Side-chain replacements in an antibody Fv against ribosomal protein bL12c

The target was large ribosomal subunit protein bL12c, or a domain of it: MTEKISTLIDELKTLTLLEAAELVKAIEETFDVDASAGGGVMMMSGGTTTSEENASGEEKTEFDVSLDEVPKDKKISILKIVRSLTELGLKEAKEVVENTPKVIQEGLTKSAAEEAKKVLEEAGAVVTLK

The starting Fv, numbered sequentially along each chain (H: marks heavy, L: light, and target residues have no prefix): VH: EVQLVQSGPELKKPGASVKVSCKASGYTFTVYLMNWVRQAPGQGLEWMGWINARSGTPTYADDFKGRFVFSLDTSVSTAYLQISSLKAEDTAVYYCERTGLPSNWGQGTLVTVSS VL: DIQVTQSPSSLSASVGDRVTITCITSTDEDTLINWYQQKPGKVPKLLISGDDDLLPGVPSRFSGSGSGTDFTLTISSLQPEDVATYYCLQESGWTLTFGQGTKVEIK

Computed backbone of the complex, before any changes:
Amino acid sequence: MTEKISTLIDELKTLTLLEAAELVKAIEETFDVDASAGGGVMMMSGGTTTSEENASGEEKTEFDVSLDEVPKDKKISILKIVRSLTELGLKEAKEVVENTPKVIQEGLTKSAAEEAKKVLEEAGAVVTLK
Amino acid sequence: EVQLVQSGPELKKPGASVKVSCKASGYTFTVYLMNWVRQAPGQGLEWMGWINARSGTPTYADDFKGRFVFSLDTSVSTAYLQISSLKAEDTAVYYCERTGLPSNWGQGTLVTVSS
Amino acid sequence: DIQVTQSPSSLSASVGDRVTITCITSTDEDTLINWYQQKPGKVPKLLISGDDDLLPGVPSRFSGSGSGTDFTLTISSLQPEDVATYYCLQESGWTLTFGQGTKVEIK
Repeated sequence: MTEKISTLIDELKTLTLLEAAELVKAIEETFDVDASAGGGVMMMSGGTTTSEENASGEEKTEFDVSLDEVPKDKKISILKIVRSLTELGLKEAKEVVENTPKVIQEGLTKSAAEEAKKVLEEAGAVVTLK
Repeated sequence: EVQLVQSGPELKKPGASVKVSCKASGYTFTVYLMNWVRQAPGQGLEWMGWINARSGTPTYADDFKGRFVFSLDTSVSTAYLQISSLKAEDTAVYYCERTGLPSNWGQGTLVTVSS
Repeated sequence: DIQVTQSPSSLSASVGDRVTITCITSTDEDTLINWYQQKPGKVPKLLISGDDDLLPGVPSRFSGSGSGTDFTLTISSLQPEDVATYYCLQESGWTLTFGQGTKVEIK
């Protein structure tokens, strides 16, 4: 463990609940992540003594978008959205839409993953964030 | 609501450079590809390419490989088109467009190249 | 290189007429066609995504059809507000290619 990491851990141990909430908000703004849906549960309900927070009290910060179902009558619309979200070629996007379930994006921030899920679900897809 | 607001019109001489901006709001900038489309006066639309707003990686249509450069500043949700060594035939309206359903277009930026 | 040819390049028709615009592609492999409307002085608007799917809010008088290399946009009963230039956009692979456009006018 580097001295830098050890120092950060010691500082985190001293935070009040309000300071931890402010830190989470600052992290959200700095890294363009939305931790409000998950962060509150992990940070607020777990506190600093739970095993869920054994390093930094982190919730998952990277998400994969899985396209789980595509209705037949919505195939083209969902294909177009997949192409707006990805660099997939037309053939590859067709294969994804026709061979669900399939992970279409990996390693997104929470806010980006939730927007991708929202736009796909609005078109009629079944989507899971992993 | 989703908006793409482009920089104002530019009047340039041949050989100069121009940088067009496209500021996005109302959505998560890094989620969608951003297209650039050109329309010369009285002419049709031409797809120039896109930039991946997450990776910053541009892809150019064949006719636009060279003097045309796409870039980003994600901290201000802005895409840029830079054109170097301007020629008279570069006179056009340049649009940014976020693809999707629906698609969203910037209002266009007129670049005029004249001696 | 992929080429997309629209015909006619312009047309003039009366209110209520059936109008047909044709888009012919240079390849039938791995292709989708989209249709855009651009009214004078306005930004383009997507009417039909993919070969024949109307966008929400687009009047039902607009329809798209076709397969292979031949695609059409049909306006079943031309209205005054339909005066515009219409573009097909071919998606093929990762490239997008516009047709040269069709200007529609009322006579």

All structures and binding outcomes here were predicted by computation, not measured.

The first variant had isoleucine in place of H:Thr28, in CDR-H1, and tyrosine in place of L:Trp94, in CDR-L3. It seemed to leave predicted affinity higher. The isoleucine gave up threonine's side-chain hydrogen bond to the target's Glu115 but kept the backbone one, and its packing spread from Ala112 to Ser111 and Glu115. Where tryptophan had only grazed Arg83 and Gly89, tyrosine lay against Leu88 and Gly89 and hydrogen-bonded to Glu92. Either replacement could have supplied the gain, and both entered the incumbent, the best design so far.

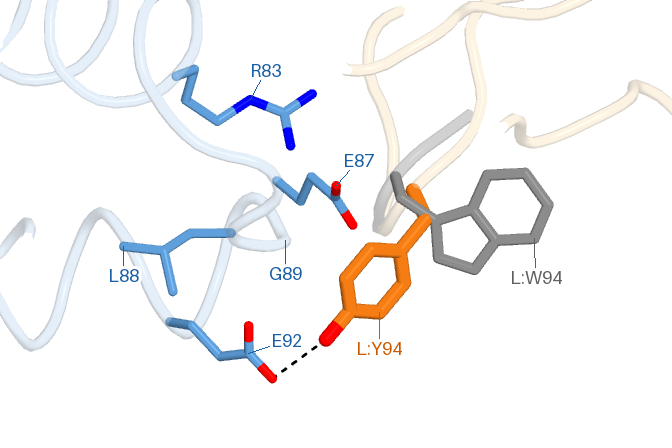
Tyrosine in place of L:Trp94 near Leu88, Gly89 and Glu92, with the old side chain gray, the new one orange and target residues blue. Each close-up shows one of several predicted models, with close polar atoms joined by dashes; the description keeps to bonds found in a majority of the models.

For the variant with threonine in place of L:Gly93, in CDR-L3, the computed strength of binding shrank greatly. Glycine's backbone had hydrogen-bonded to Arg83 and to the backbone of Leu90. Threonine kept the Leu90 bond and touched Gly89, but the Arg83 bond disappeared, as did the packing of L:Tyr94 on Leu88. So close an approach probably left little room for a branched side chain.

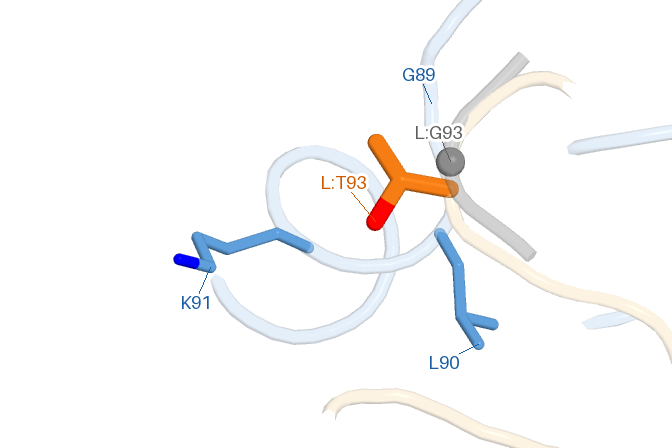
Threonine in place of L:Gly93, with the target's Gly89, Leu90 and Lys91.

Glutamate in place of H:Tyr32, in CDR-H1, shifted predicted binding very unfavorably. Tyrosine had packed against Leu85 and Glu115 and hydrogen-bonded to the latter. Glutamate merely brushed Ser84, and H:Ile28 and H:Val31 both left Ala112. A carboxylate was presumably a poor substitute for a ring between a leucine and another acid.

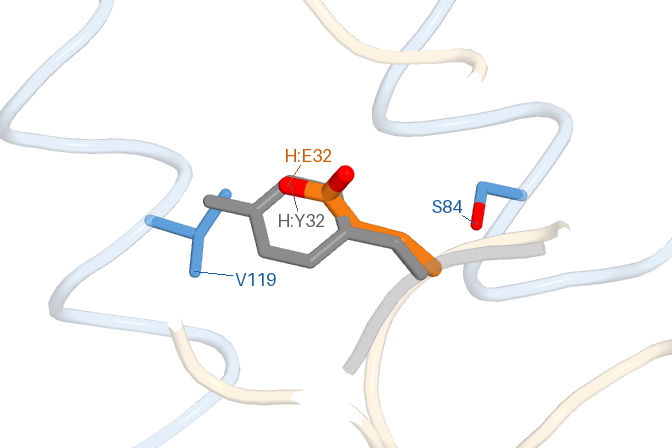
Glutamate in place of H:Tyr32 near Ser84 and Val119, with the old binder laid onto the new pose.

Phenylalanine in place of H:Val31 appeared to leave modelled affinity much lower. Valine had rested on Ala112 and Glu115, in a target helix. The ring reached Leu85, Glu115 and Ala116, but H:Tyr32 lost Leu85, and H:Ile28 lost both Ala112 and its backbone bond to Glu115. The larger residue seems to have made its contacts at its neighbors' expense.

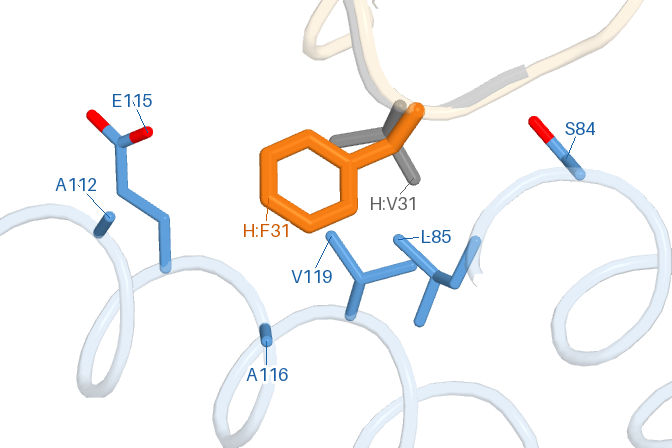
Phenylalanine in place of H:Val31 near Leu85, Ala112, Glu115 and Ala116, with the old binder laid onto the new pose.

With glutamate in place of L:Asp30, in CDR-L1, the predicted strength of binding stayed about the same. Both acids formed a salt bridge with Lys94, while packing moved from Leu90 and Lys91 to Lys94 itself. The charge pair apparently tolerated either length, and the incumbent kept aspartate.

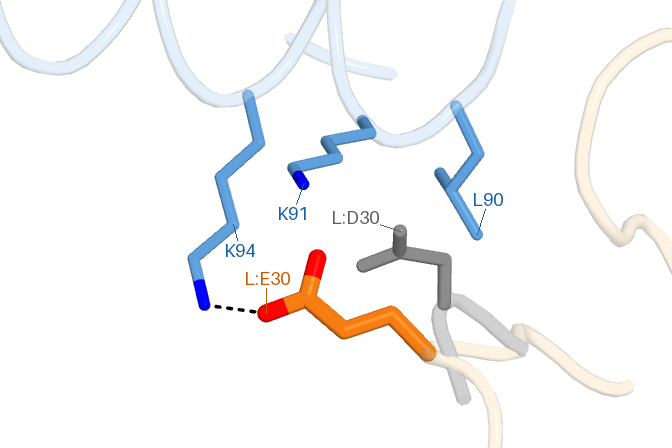
Glutamate in place of L:Asp30, with the target's Leu90, Lys91 and Lys94.

Proline in place of H:Tyr27, together with glycine in place of L:Leu32, moved computed binding sharply for the worse. The tyrosine, in CDR-H1, had hardly touched Glu115, and the leucine, in CDR-L1, had packed against Leu90. The variant could not be placed on the target with confidence, so it had no new contacts to read. Proline may have distorted one loop, or glycine removed useful packing from the other.

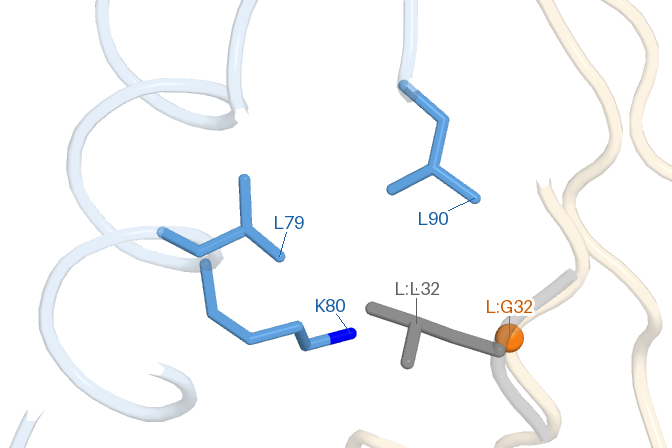
Glycine in place of L:Leu32 near Leu79, Lys80 and Leu90, with the variant laid onto the earlier design's pose.

Glutamate in place of L:Ser49, a framework residue, left predicted affinity far lower. Serine's hydrogen bond to Lys80 became a salt bridge with added packing. However, L:Asn34 and H:Leu101 both lost their hold on that lysine, and H:Arg54 lost its bond to the Glu106 backbone. Lys80 already had several partners, and the longer acid probably disturbed their arrangement.

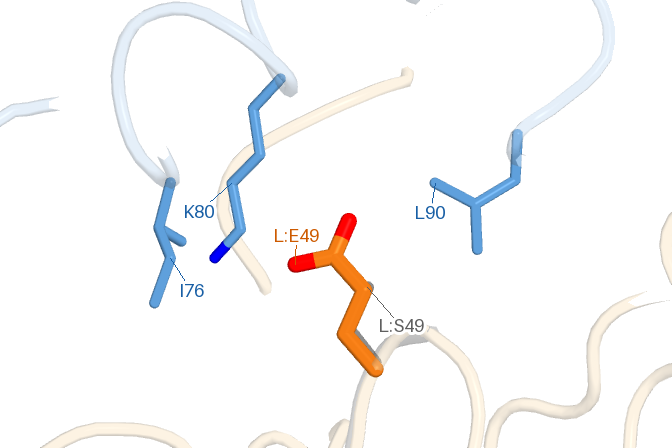
Glutamate in place of L:Ser49 near Ile76, Lys80 and Leu90, with the old binder laid onto the new pose.

For the variant with lysine in place of H:Val31 and glutamine in place of L:Gly50, expected binding weakened greatly. Lysine left Ala112 and lay along Leu85, Glu115 and Val119 without forming a salt bridge. The glutamine, in CDR-L2, only skimmed Ile76, as glycine had. H:Ile28 and H:Tyr32 lost the same contacts as with phenylalanine at H:31, which suggested crowding again, although glutamine's share could not be separated.

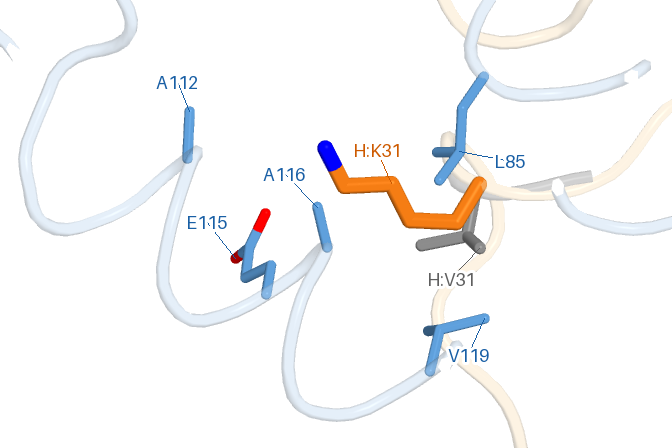
Lysine in place of H:Val31 near Leu85, Glu115 and Val119, with the old binder laid onto the new pose.

Glutamate in place of L:Leu32 shifted modelled binding unfavorably. It traded leucine's packing on Leu90 for a salt bridge to Lys80. Across the interface, CDR-H1 slid off Ala112 toward Leu85 and Val119. The new charge pair apparently did not repay the lost nonpolar contact and the altered seating.

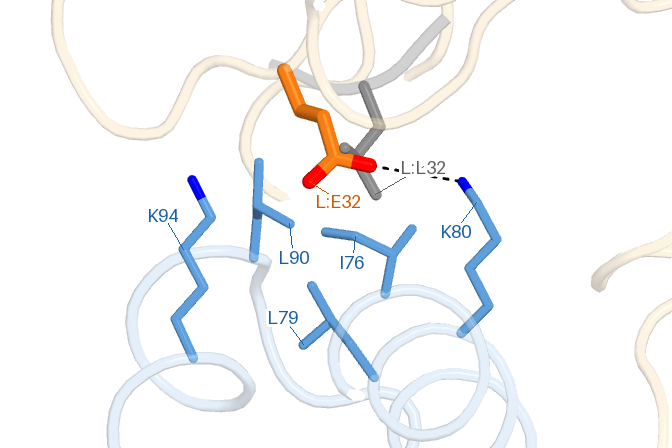
Glutamate in place of L:Leu32, with the target's Ile76, Lys80 and Leu90.

Asparagine in place of H:Tyr27 seemed to leave predicted affinity much lower. Neither residue did more than graze Glu115, so direct contacts did not explain the result. Yet H:Ile28 lost its backbone bond to Glu115, H:Tyr32 its packing there, and H:Leu101 its contact with Ile81. The aromatic ring may have supported the shape of CDR-H1, which would also fit the earlier proline variant.

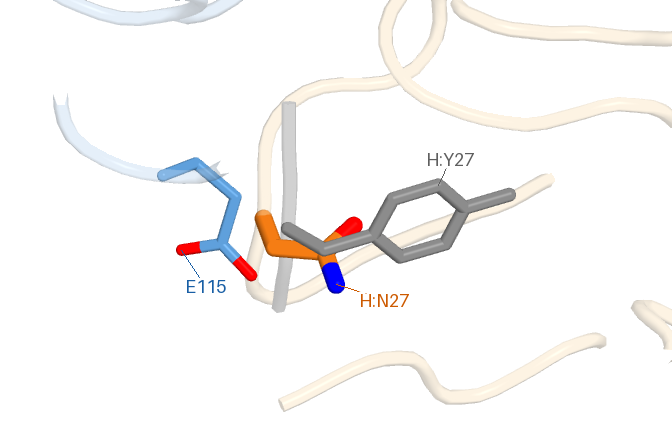
Asparagine in place of H:Tyr27 near Glu115, with the old binder laid onto the new pose.

With aspartate in place of H:Leu33, the computed strength of binding fell steeply. Leucine had packed on Thr86 and made a backbone-to-backbone hydrogen bond with Ser84. Aspartate did neither, making only glancing contact with Arg83, Ser84 and Thr86, and H:Tyr32 and L:Tyr94 lost their hydrogen bonds too. A short, charged side chain probably could not hold the backbone in position against the end of this target helix.

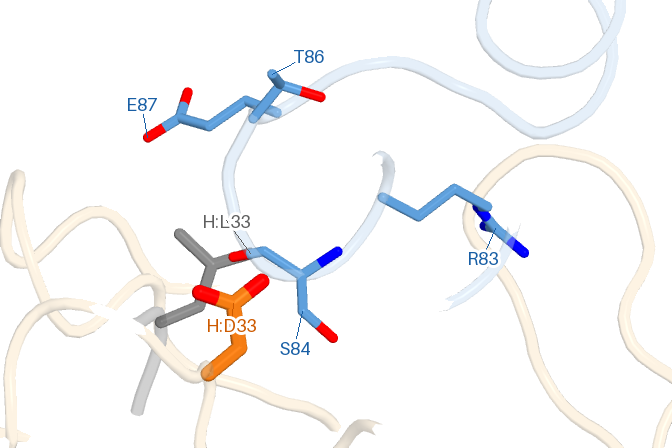
Aspartate in place of H:Leu33, with the target's Arg83, Ser84 and Thr86.

Phenylalanine in place of L:Leu32 was strongly unfavorable for predicted binding. The ring kept Leu90 and added Ile76, Leu79 and Lys94, but CDR-H1 again slipped off Ala112 and H:Ile28 lost its bond to Glu115. As with glutamate here, a local gain came with a distant loss, suggesting that leucine's size and shape let both chains sit well at once.

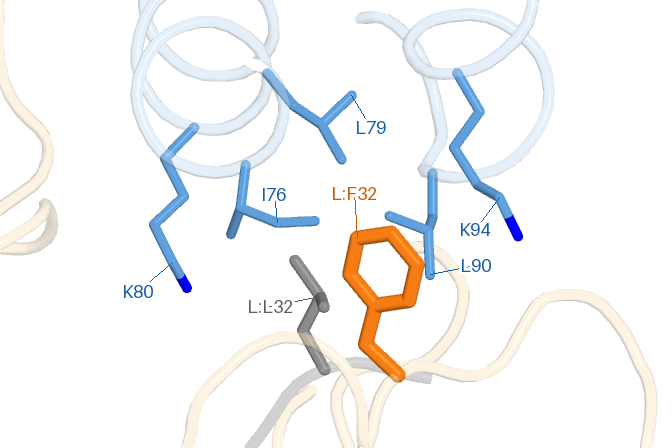
Phenylalanine in place of L:Leu32, with the target's Ile76, Leu79, Leu90 and Lys94.

Phenylalanine in place of H:Tyr32 appeared to leave modelled affinity higher. Removing the hydroxyl ended the hydrogen bond to Glu115, and H:Ile28 lost its backbone bond there as well. The ring, however, kept Leu85 and Glu115 and added Ser84 and Val119. Taken with the glutamate variant, this suggested that nonpolar packing between the two target helices mattered more than polar bonding. The variant became the incumbent.

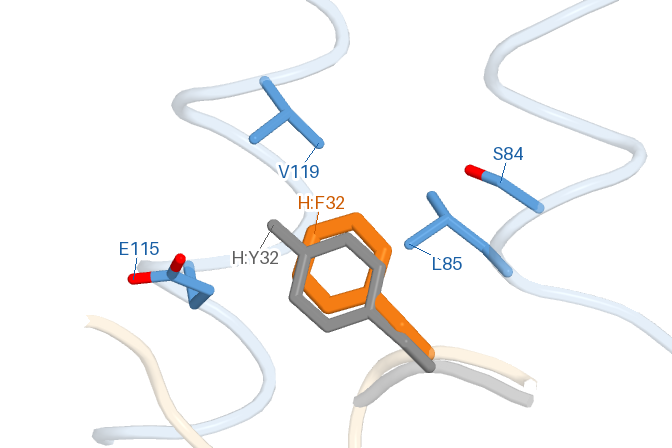
Phenylalanine in place of H:Tyr32, with the target's Ser84, Leu85, Glu115 and Val119.

For the variant with aspartate in place of L:Glu91, in CDR-L3, predicted binding weakened markedly. Glutamate had formed salt bridges with both Lys80 and Arg83, whereas aspartate reached only Arg83. H:Phe32 also lost Val119, and L:Tyr94 lost Leu88. Unlike L:30, this position seemed to need the extra methylene to span two charges.

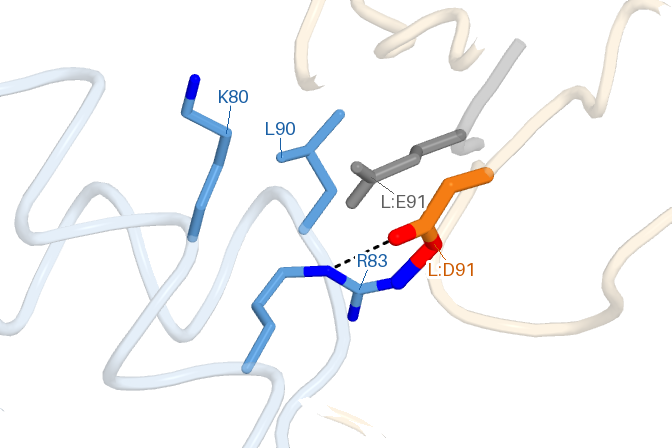
Aspartate in place of L:Glu91, with the target's Lys80, Arg83 and Leu90.

Proline in place of H:Thr99, in CDR-H3, shifted computed binding favorably. Threonine had made only faint contact with Lys80 and Ser84 in the incumbent, while proline packed against Ser84. Its compact ring may have fitted the helix surface more closely or steadied the loop. This replacement was carried forward.

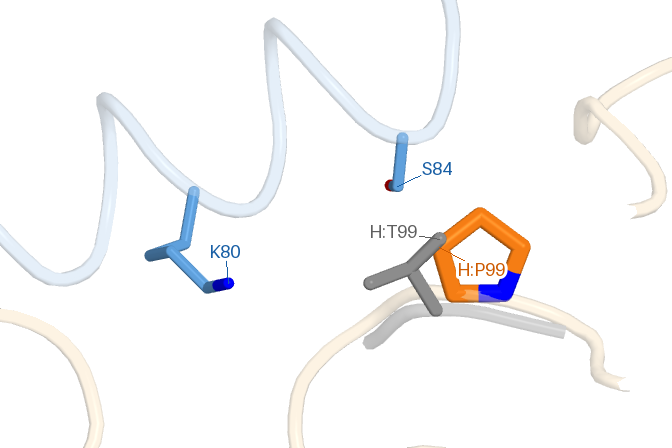
Proline in place of H:Thr99, with the target's Lys80 and Ser84.

Tyrosine in place of H:Leu33, with threonine in place of H:Asn52, left predicted affinity far lower. Tyrosine kept the backbone bond to Ser84 but packed on that residue instead of Thr86. The threonine, in CDR-H2, packed against and hydrogen-bonded to Glu87, as asparagine had. These modest changes did not account for so large a drop, and neither replacement could be singled out.

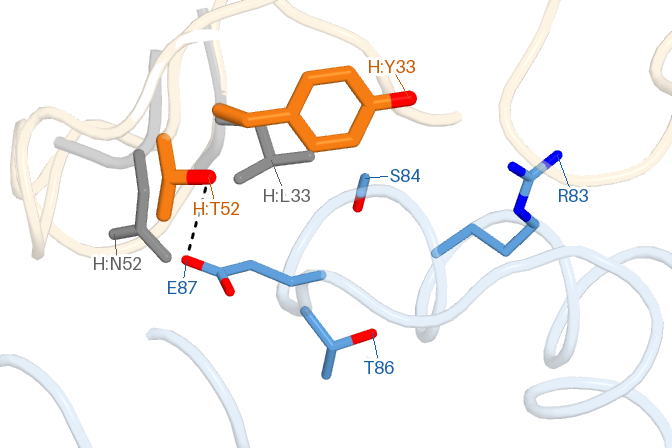
Tyrosine in place of H:Leu33 and threonine in place of H:Asn52, with the target's Ser84, Thr86 and Glu87.

With histidine in place of H:Pro99 and tryptophan in place of L:Glu91, the expected strength of binding shrank greatly. Histidine packed on Arg83 rather than Ser84. Tryptophan lay against Arg83, Gly89 and Leu90 but could form neither of glutamate's salt bridges. Although L:Asp53 picked up a salt bridge to Lys80, L:Asn34 lost its bond to that lysine and L:Gly93 its bond to Arg83. Losing the acid was a plausible cause, given the aspartate result, but histidine may have contributed.

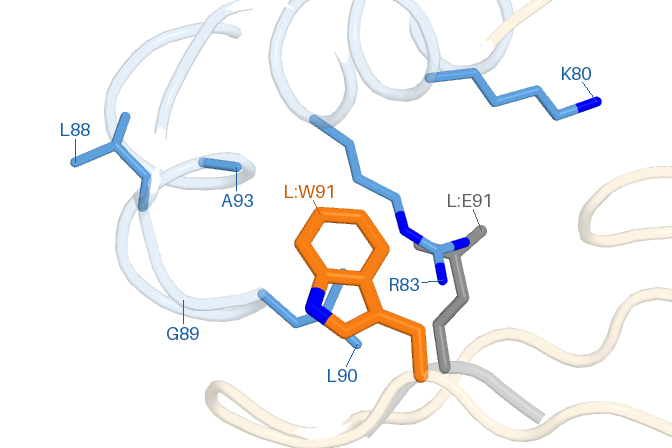
Tryptophan in place of L:Glu91, with the target's Lys80, Arg83, Gly89 and Leu90.

The best design overall therefore carried H:Ile28, H:Phe32, H:Pro99 and L:Tyr94. It was predicted to bind far better than the start, with a confidently modelled interface.

Its sequence was: VH: EVQLVQSGPELKKPGASVKVSCKASGYIFTVFLMNWVRQAPGQGLEWMGWINARSGTPTYADDFKGRFVFSLDTSVSTAYLQISSLKAEDTAVYYCERPGLPSNWGQGTLVTVSS VL: DIQVTQSPSSLSASVGDRVTITCITSTDEDTLINWYQQKPGKVPKLLISGDDDLLPGVPSRFSGSGSGTDFTLTISSLQPEDVATYYCLQESGYTLTFGQGTKVEIK

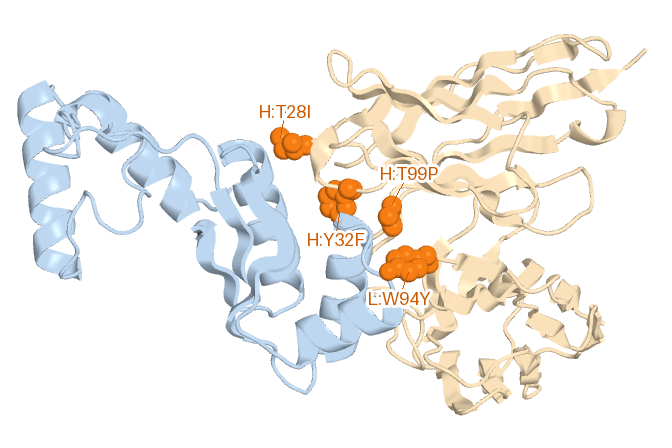
The final complex, with the target pale blue, the binder pale orange and the side chains that differ from the start as orange spheres.

On the heavy chain, the predictions favored nonpolar side chains of well-matched size. These were a compact valine at H:31 against Ala112, phenylalanine at H:32 against Leu85 and Val119, leucine at H:33 with its backbone bonded to Ser84, and proline at H:99. Tyrosine was preferred at H:27 despite scant contact. H:Leu101 covered Ser77, Lys80 and Ile81, while H:Asn52 and H:Arg54 bonded to Glu87 and the Glu106 backbone, though none of these three was tested alone.

On the light chain, the predictions favored glutamate at L:91 to reach both Lys80 and Arg83, glycine at L:93 for close backbone bonding, leucine at L:32 against Leu90, and the small serine at L:49. Either acid served at L:30, opposite Lys94. Tyrosine at L:94 and isoleucine at H:28 were favored as a pair.

The predictions disfavored extra bulk at H:31, L:32 and L:93, acids in place of the packing residues at H:32, H:33 and L:32, and another acid beside Lys80 at L:49. New contacts tended not to help when they displaced those already holding the two chains on the target.